A lysine sits in the middle of a strand on the target, an alpha-crystallin B chain-like protein. The site around it takes in neighbouring strands, two charged loops and a short helix.

Target: MKLDKDKFSVLLDVKHFSPEELNVKVVGDYIEVHAKHEERPDEHGYISREFHRRYMVPKGIDPAALTSALSPEGVLSITAPTKAPQVERSIPISRQEKPAVTGK

Starting antibody Fv: VH: EVQLVQSGAEVKKPGASVKVSCKASGYTFTGYDISWVRQAPGQRLEWMGYINKGGRGTKYNEKFTGRVTITRDTSASTAYMELSSLRSEDTAVYYCAREKKRGIITLLGIFDYWGQGTLVTVSS VL: DIQMTQSPSSLSASVGDRVTITCRASQDISNNLNWYQQKPGKAPKLLLYYADFLASGVPSRFSGSGSGTDYTLTISSLQPEDFATYFCQQNKSFPWTFGGGTKVEIK

Folding the sequences together gives this model.
């Protein structure tokens, strides 16, 4: 899990799983990843795999902006842009989003 | 086009069980989680539980734990909700609802398509 | 459980009016708030999710705002097809809970 100035990202090695075997959920402030495949043959015999990961979405990251990609190498990436810290929200943001100015 | 078509209305006596079906079409059924929500006459909507796309994971509102069972049948593209030990207070319209996705990510608790509803009447 | 309180419970309005409906959660829900429209005898329809994101096919006259515990649905110019009951719903923590609804009636 990485949090850069411009984006949040999670990288997982899921090369042994098809997209149908991956369960990625956003629930509240968490990303939950569950991967499971049934027993199948490999070079040594038979194998099944299951893992479960749960990541807290950091403050400043909008869970609604999360996207995912699966690389040809079998790396699941879950990314979102870092939300700019919002100037005080005493005035509702108009229908068009105004960029926030951040102190950096 | 996404459709969730539910079984017809049911009239039951107290103590009986009811099983409502929800047949999906127009999308890849095995790609989505399904929730069940009910609405008693004049009352707010009440979430009952969900089943994940793989069919092995369920979560129930504790109000219904012990009485509700949610299942799905991949070969029939159908989800089911069974409510046992019915009481007059269980008279309601029961809806199935599809959990929204963004790509492969399920946005849990956001219901983008709903079945037409199934009225279950429990006469005491 | 997180309790959701809507106000008003009903309102009367004319075509073209600006309509505002509020929803308060019993604790911070961090924009995990969705809005649904329900017409008599019909299933709910998703309007907004994560407080202010428009669902697919929903007209831009619908908008959402708020944060923390206080959220607002706004219809900028009411249309004849908008007379319905509107519900808020939180998806911050289980169990998911709904508001009591706001019925928007023709004046």
């Amino acid at each position: 899990m990485k949090l850069d100035k411009d984006k949040f990202s999670v990288l997982l090695d899921v090369k042994h799983f098809s997209p149908e075997e991956l369960n990625v959920k956003v629930v509240g402030d968490y990303i939950e990843v569950h991967a499971k495949h049934e027993e199948r043959p490999d070079e040594h015999g038979y194998i099944s795999r299951e893992f479960h990961r749960r990541y807290m979405v950091p403050k400043g990251i909008d869970p609604a902006a999360l996207t995912s990609a699966l690389s040809p190498e079998g790396v699941l990436s879950i990314t979102a842009p870092t939300k700019a810290p919002q100037v005080e929200r005493s005035i509702p943001i108009s229908r068009q989003e105004k960029p926030a100015v951040t102190g950096k | 086009e996404v459709q969730l078509v539910q079984s017809g209305a049911e009239v039951k006596k107290p103590g009986a069980s009811v099983k409502v079906s929800c047949k999906a079409s127009g999308y890849t059924f095995t790609g989505y989680d399904i929730s069940w929500v009910r609405q008693a006459p004049g009352q707010r909507l009440e979430w009952m539980g969900y089943i994940n796309k793989g069919g092995r994971g369920t979560k129930y509102n504790e109000k219904f734990t012990g009485r509700v069972t949610i299942t799905r049948d991949t070969s029939a593209s159908t989800a089911y909700m069974e409510l046992s030990s019915l009481r007059s207070e269980d008279t309601a319209v029961y809806y199935c609802a599809r959990e929204k996705k963004r790509g492969i990510i399920t946005l849990l608790g956001i219901f983008d398509y709903w079945g037409q509803g199934t009225l279950v009447t429990v006469s005491s | 459980d997180i309790q959701m309180t809507q106000s008003p419970s009903s309102l009367s309005a004319s075509v073209g009016d600006r309509v505002t409906i509020t929803c308060r959660a019993s604790q911070d829900i961090s924009n995990n708030l969705n809005w649904y429209q329900q017409k008599p005898g019909k299933a709910p329809k998703l309007l907004l999710y994560y407080a202010d994101f428009l669902a697919s096919g929903v007209p831009s006259r619908f908008s959402g705002s708020g944060s923390g515990t206080d959220y607002t649905l706004t219809i900028s110019s009411l249309q004849p097809e908008d007379f319905a009951t509107y519900f808020c719903q939180q998806n911050k923590s289980f169990p998911w809970t709904f508001g009591g609804g706001t019925k928007v009636e023709i004046k």

Numbering is sequential along each chain. All structures and outcomes here are predicted by a model, and none is measured. The reference is the best design so far, initially the starting Fv.

## Mutant 1

What do heavy-chain Y50R and I105V do?

Prediction: The mutant scores below the reference. Y50 hydrogen-bonds to target K25, whereas arginine brings a like charge that probably repels it. The smaller valine loses target L66, T67 and S68. The pose shifts, and the salt bridge from heavy-chain D33 to K25 breaks.

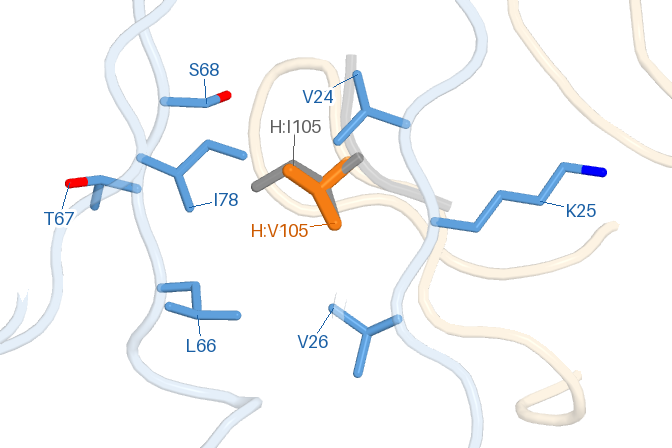
Heavy-chain I105V by target V24–V26 and L66–S68, with the old side chain gray, the new orange and the target blue. The close-ups each come from a single predicted structure, whose polar contacts are dashed; only those that persist from model to model count as bonds in the text.

## Mutant 2

How do light-chain S30N and F53T fare?

Prediction: They score above the reference, and both carry forward. Serine only grazes target D29, while the longer asparagine hydrogen-bonds to it, a plausible gain. Threonine touches target A64, as phenylalanine did.

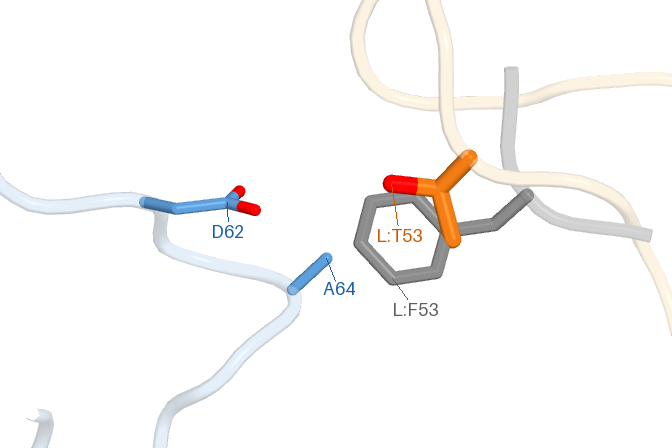
Light-chain F53T by target D62 and A64.

## Mutant 3

What about heavy-chain N52I and I105F?

Prediction: Binding is predicted to weaken greatly. Position 52 stays at the fringe of target N23 and K25. F105 leaves K25 but reaches target V26, L66, T67 and I78. These broader contacts do not explain the drop.

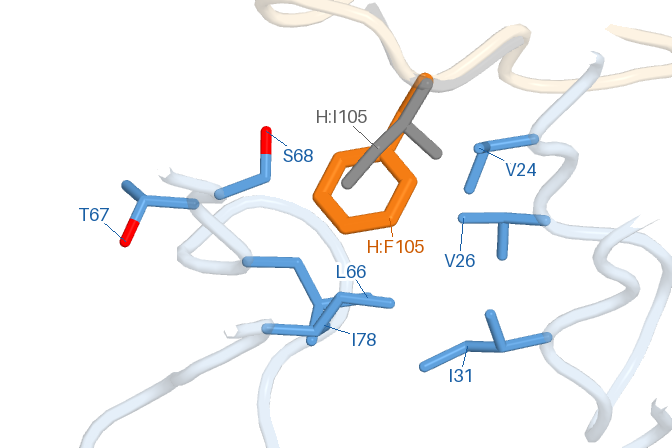
Heavy-chain I105F by target V24, V26, L66 and I78.

## Mutant 4

What follows from light-chain N30D and Y49F?

Prediction: The pair scores far below the reference. Aspartate replaces the hydrogen bond to target D29 with a like charge, and light-chain N32 loses its bond there too. Repulsion may outweigh the new contacts, including D30 with target K59 and F49's firmer contact with target A64.

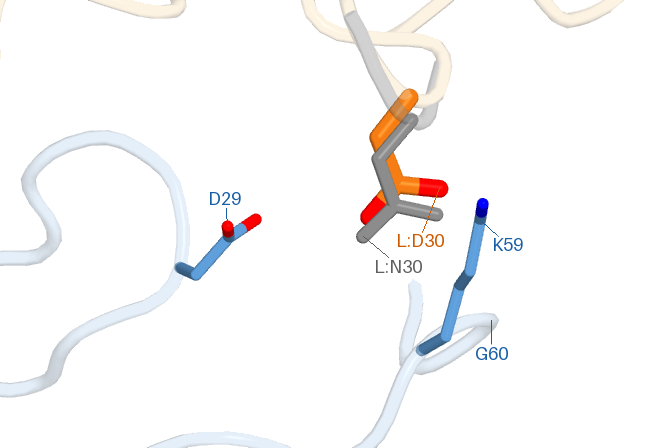
Light-chain N30D by target D29 and K59.

## Mutant 5

Where do light-chain N32H and K92R lead?

Prediction: They are predicted to strengthen binding and join the reference. Histidine trades asparagine's hydrogen bond to target D29 for one to the backbone of target G28. Arginine preserves lysine's salt bridge to D29, and light-chain D28 gains one to target K59. Neither mutation can be credited alone.

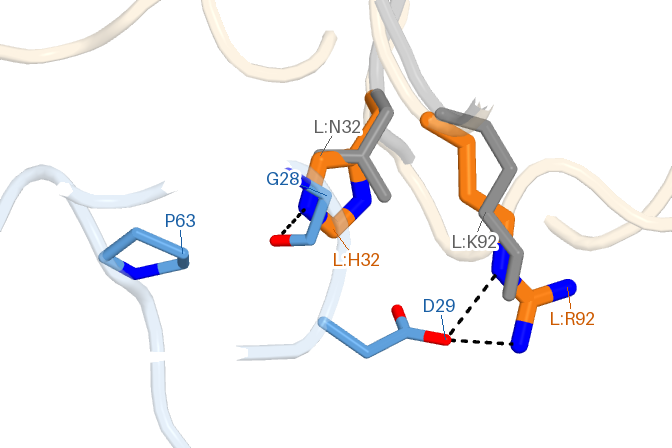
Light-chain N32H and K92R by target G28 and D29.

## Mutant 6

How do heavy-chain I104L and L107Y compare?

Prediction: They score about level with the reference, which stays. L104 adds a backbone hydrogen bond with target S68, and Y107 bonds to the backbone of target P63. Heavy-chain R102 lets go of target A64 and L66, so gains and losses may cancel.

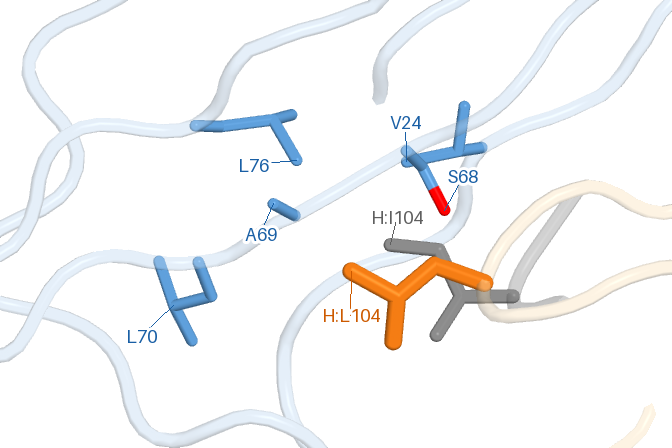
Heavy-chain I104L by target V24, S68 and L76.

## Mutant 7

What happens with light-chain D28Y and R92G?

Prediction: Binding is expected to weaken sharply. Tyrosine cannot replace aspartate's salt bridge to target K59, and glycine has no side chain to pair with target D29. Losing both charge pairs is the likely cause.

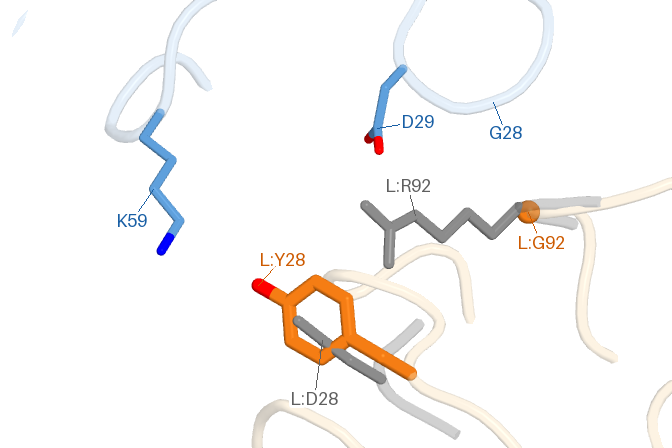
Light-chain R92G and D28Y by target G28, D29 and K59.

## Mutant 8

And light-chain N30S with R92Y?

Prediction: This mutant scores below the reference. Serine gives up the hydrogen bond to target D29. Tyrosine lies against target G28 and bonds to D29, but lacks arginine's charge. The acid seems to prefer its former partners.

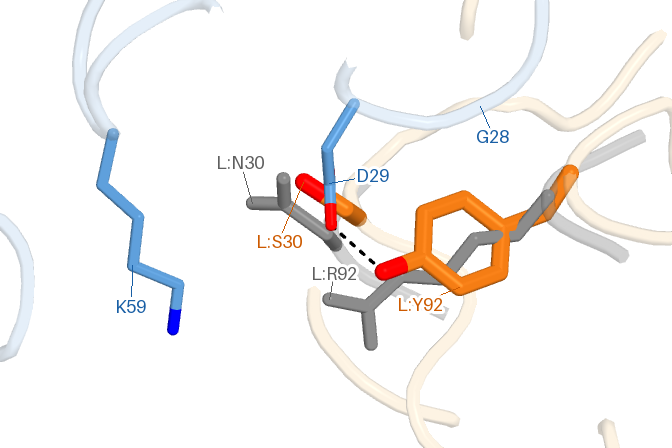
Light-chain R92Y and N30S by target G28 and D29.

## Mutant 9

What comes of light-chain N30T and Y50F?

Prediction: They score far below the reference. Threonine keeps the hydrogen bond to target D29, and phenylalanine still rests on target P63 and A64. Light-chain D28 loses its salt bridge to target K59, but the contacts hardly explain so large a drop.

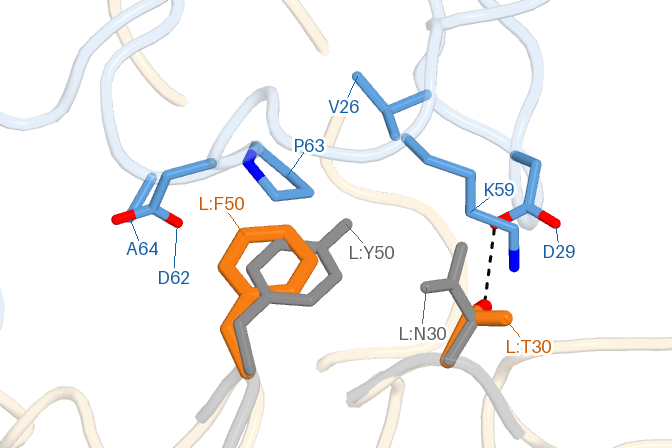
Light-chain Y50F and N30T by target D29, P63 and A64.

## Mutant 10

How does heavy-chain D33Q fare with light-chain N30H?

Prediction: The mutant scores far below the reference, and its pose is too uncertain to read. Glutamine removes the charge that pairs with target K25, and histidine replaces a hydrogen-bond partner of target D29. Either could matter.

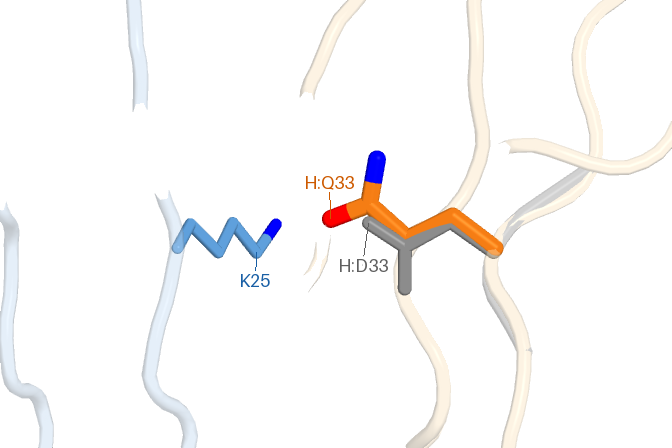
Heavy-chain D33Q by target K25, laid onto the reference's pose.

## Mutant 11

What if heavy-chain D33Q comes with heavy-chain T106K?

Prediction: Modelled binding weakens greatly. Q33 only brushes target K25, and heavy-chain Y50 loses its bond there too. K106 keeps threonine's backbone bonds to target V24 and V26 and adds a hydrogen bond to target N23. Removing an acid and adding a base beside K25 probably costs more than that gains.

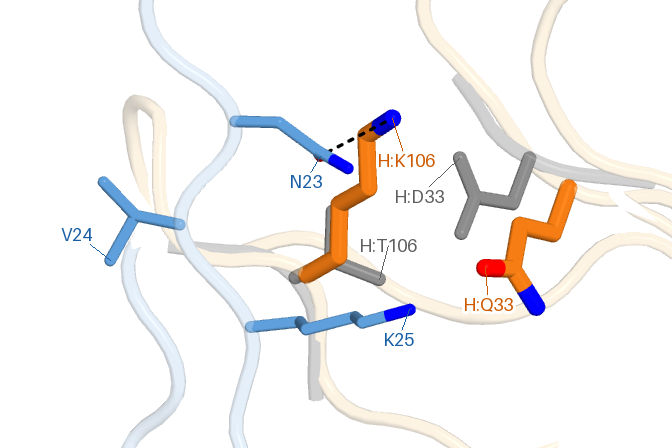
Heavy-chain T106K and D33Q by target N23, V24 and K25.

## Mutant 12

What do heavy-chain Y50L and T106S change?

Prediction: They score below the reference. Serine keeps threonine's contacts, but leucine cannot hydrogen-bond to target K25, and the salt bridge from heavy-chain D33 goes too. Both replacements of Y50 coincide with that loss, suggesting that tyrosine helps position the lysine.

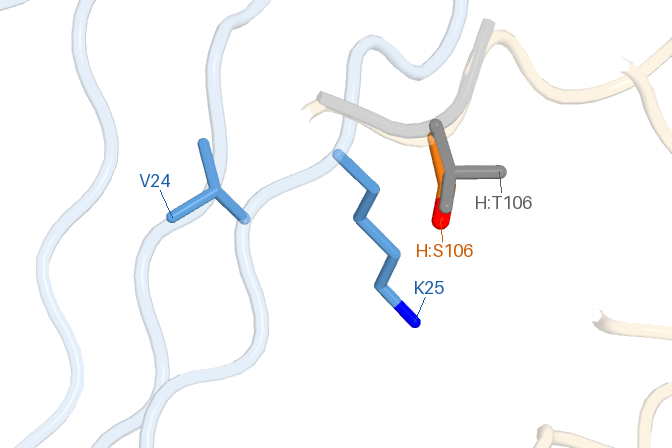
Heavy-chain T106S by target V24 and K25.

## Mutant 13

What about heavy-chain K53F with light-chain N30D?

Prediction: A large weakening of binding is predicted. Phenylalanine meets target N23, as lysine did. D30 again exchanges a hydrogen bond for a like charge beside target D29. Both mutants carrying it fall far, which points to repulsion without isolating it.

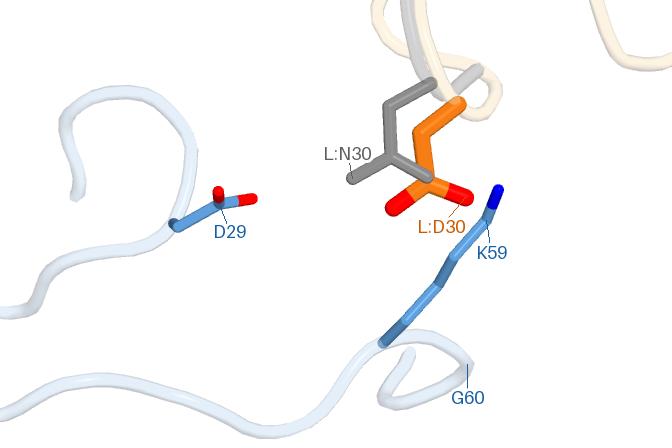
Light-chain N30D by target D29 and K59.

## Mutant 14

Where do heavy-chain R102K and I104F land?

Prediction: They roughly tie with the reference and are not kept. Lysine retains arginine's hydrogen bonds to the backbone of target A64 and L66. Phenylalanine extends from target S68 to V24 and L76, with no evident net benefit.

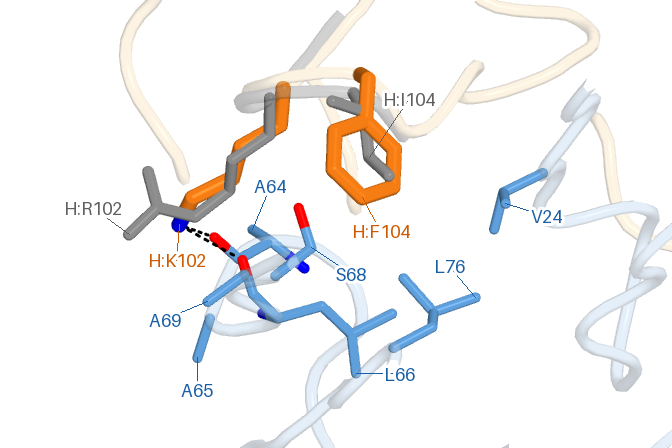
Heavy-chain R102K and I104F by target A64, L66, S68 and L76.

## Mutant 15

How do heavy-chain L107V and L108F do?

Prediction: They score far below the reference. Valine still touches target V26. Phenylalanine keeps leucine's backbone bond to V26 and its contact with target V27, and also presses on target K25. Heavy-chain Y50 loses its bond to that lysine, perhaps through crowding by the ring.

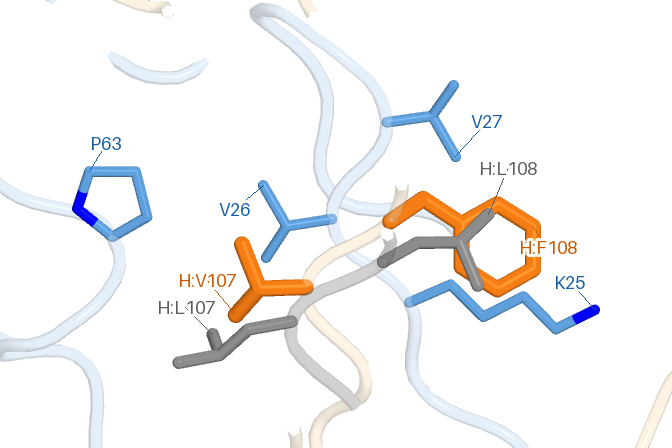
Heavy-chain L108F and L107V by target K25, V26 and V27.

## Mutant 16

What results from heavy-chain N52D and R102K?

Prediction: The pair scores above the reference and is kept. K102 preserves the bonds to the backbone of target A64 and L66, while its side chain settles against L66 instead of A64. D52, like asparagine, only skirts target K25, though its charge may attract the lysine. R102K brought no net gain alongside I104F, which hints at D52 without establishing it.

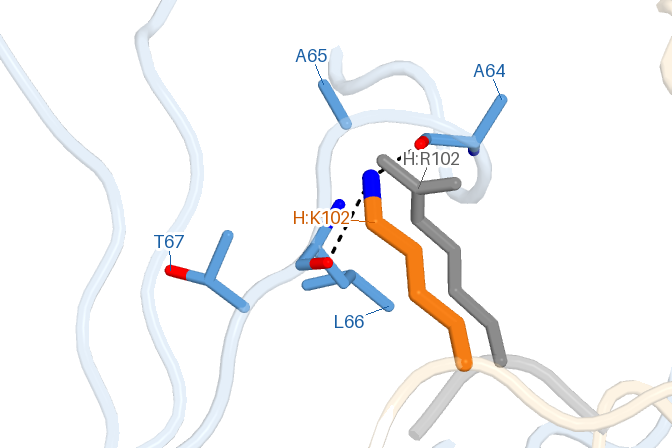
Heavy-chain R102K by target A64 and L66.

## What the target wants

Mutant 16 is the best overall and scores far above the start. It carries heavy-chain N52D and R102K, and light-chain S30N, N32H, F53T and K92R.

Final design: VH: EVQLVQSGAEVKKPGASVKVSCKASGYTFTGYDISWVRQAPGQRLEWMGYIDKGGRGTKYNEKFTGRVTITRDTSASTAYMELSSLRSEDTAVYYCAREKKKGIITLLGIFDYWGQGTLVTVSS VL: DIQMTQSPSSLSASVGDRVTITCRASQDINNHLNWYQQKPGKAPKLLLYYADTLASGVPSRFSGSGSGTDYTLTISSLQPEDFATYFCQQNRSFPWTFGGGTKVEIK

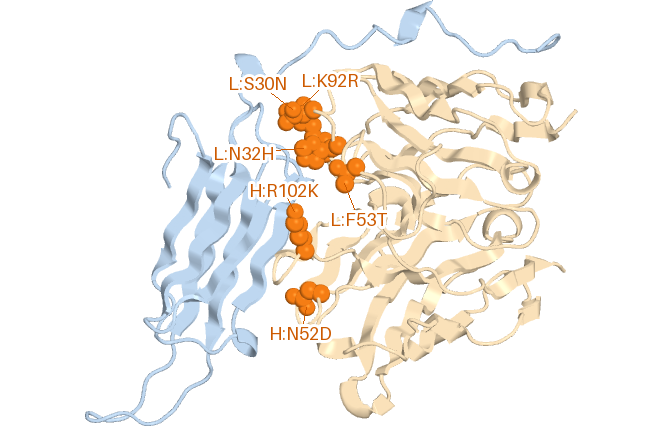
The final complex, with the target pale blue, the binder pale orange and side chains that differ from the start as orange spheres.

The predictions favor an acid and a hydrogen-bond donor or acceptor around target K25, specifically heavy-chain D33 and Y50. Heavy-chain T106 and L108 pair with the backbone of target V24 and V26, with I105 and L107 supplying aliphatic contact. A basic residue at heavy-chain 102 suits the backbone of target A64 and L66.

On the light chain, they favor N30 and a positive residue at 92 for target D29, H32 for target G28, and D28 for target K59. Y50 and T53 cover the helix at target P63 and A64.

They argue against like charges beside target K25 or D29, against removing salt bridges, and tentatively against bulky rings at heavy-chain 105 or 108. Because the mutations come in pairs, each single-position preference remains an inference.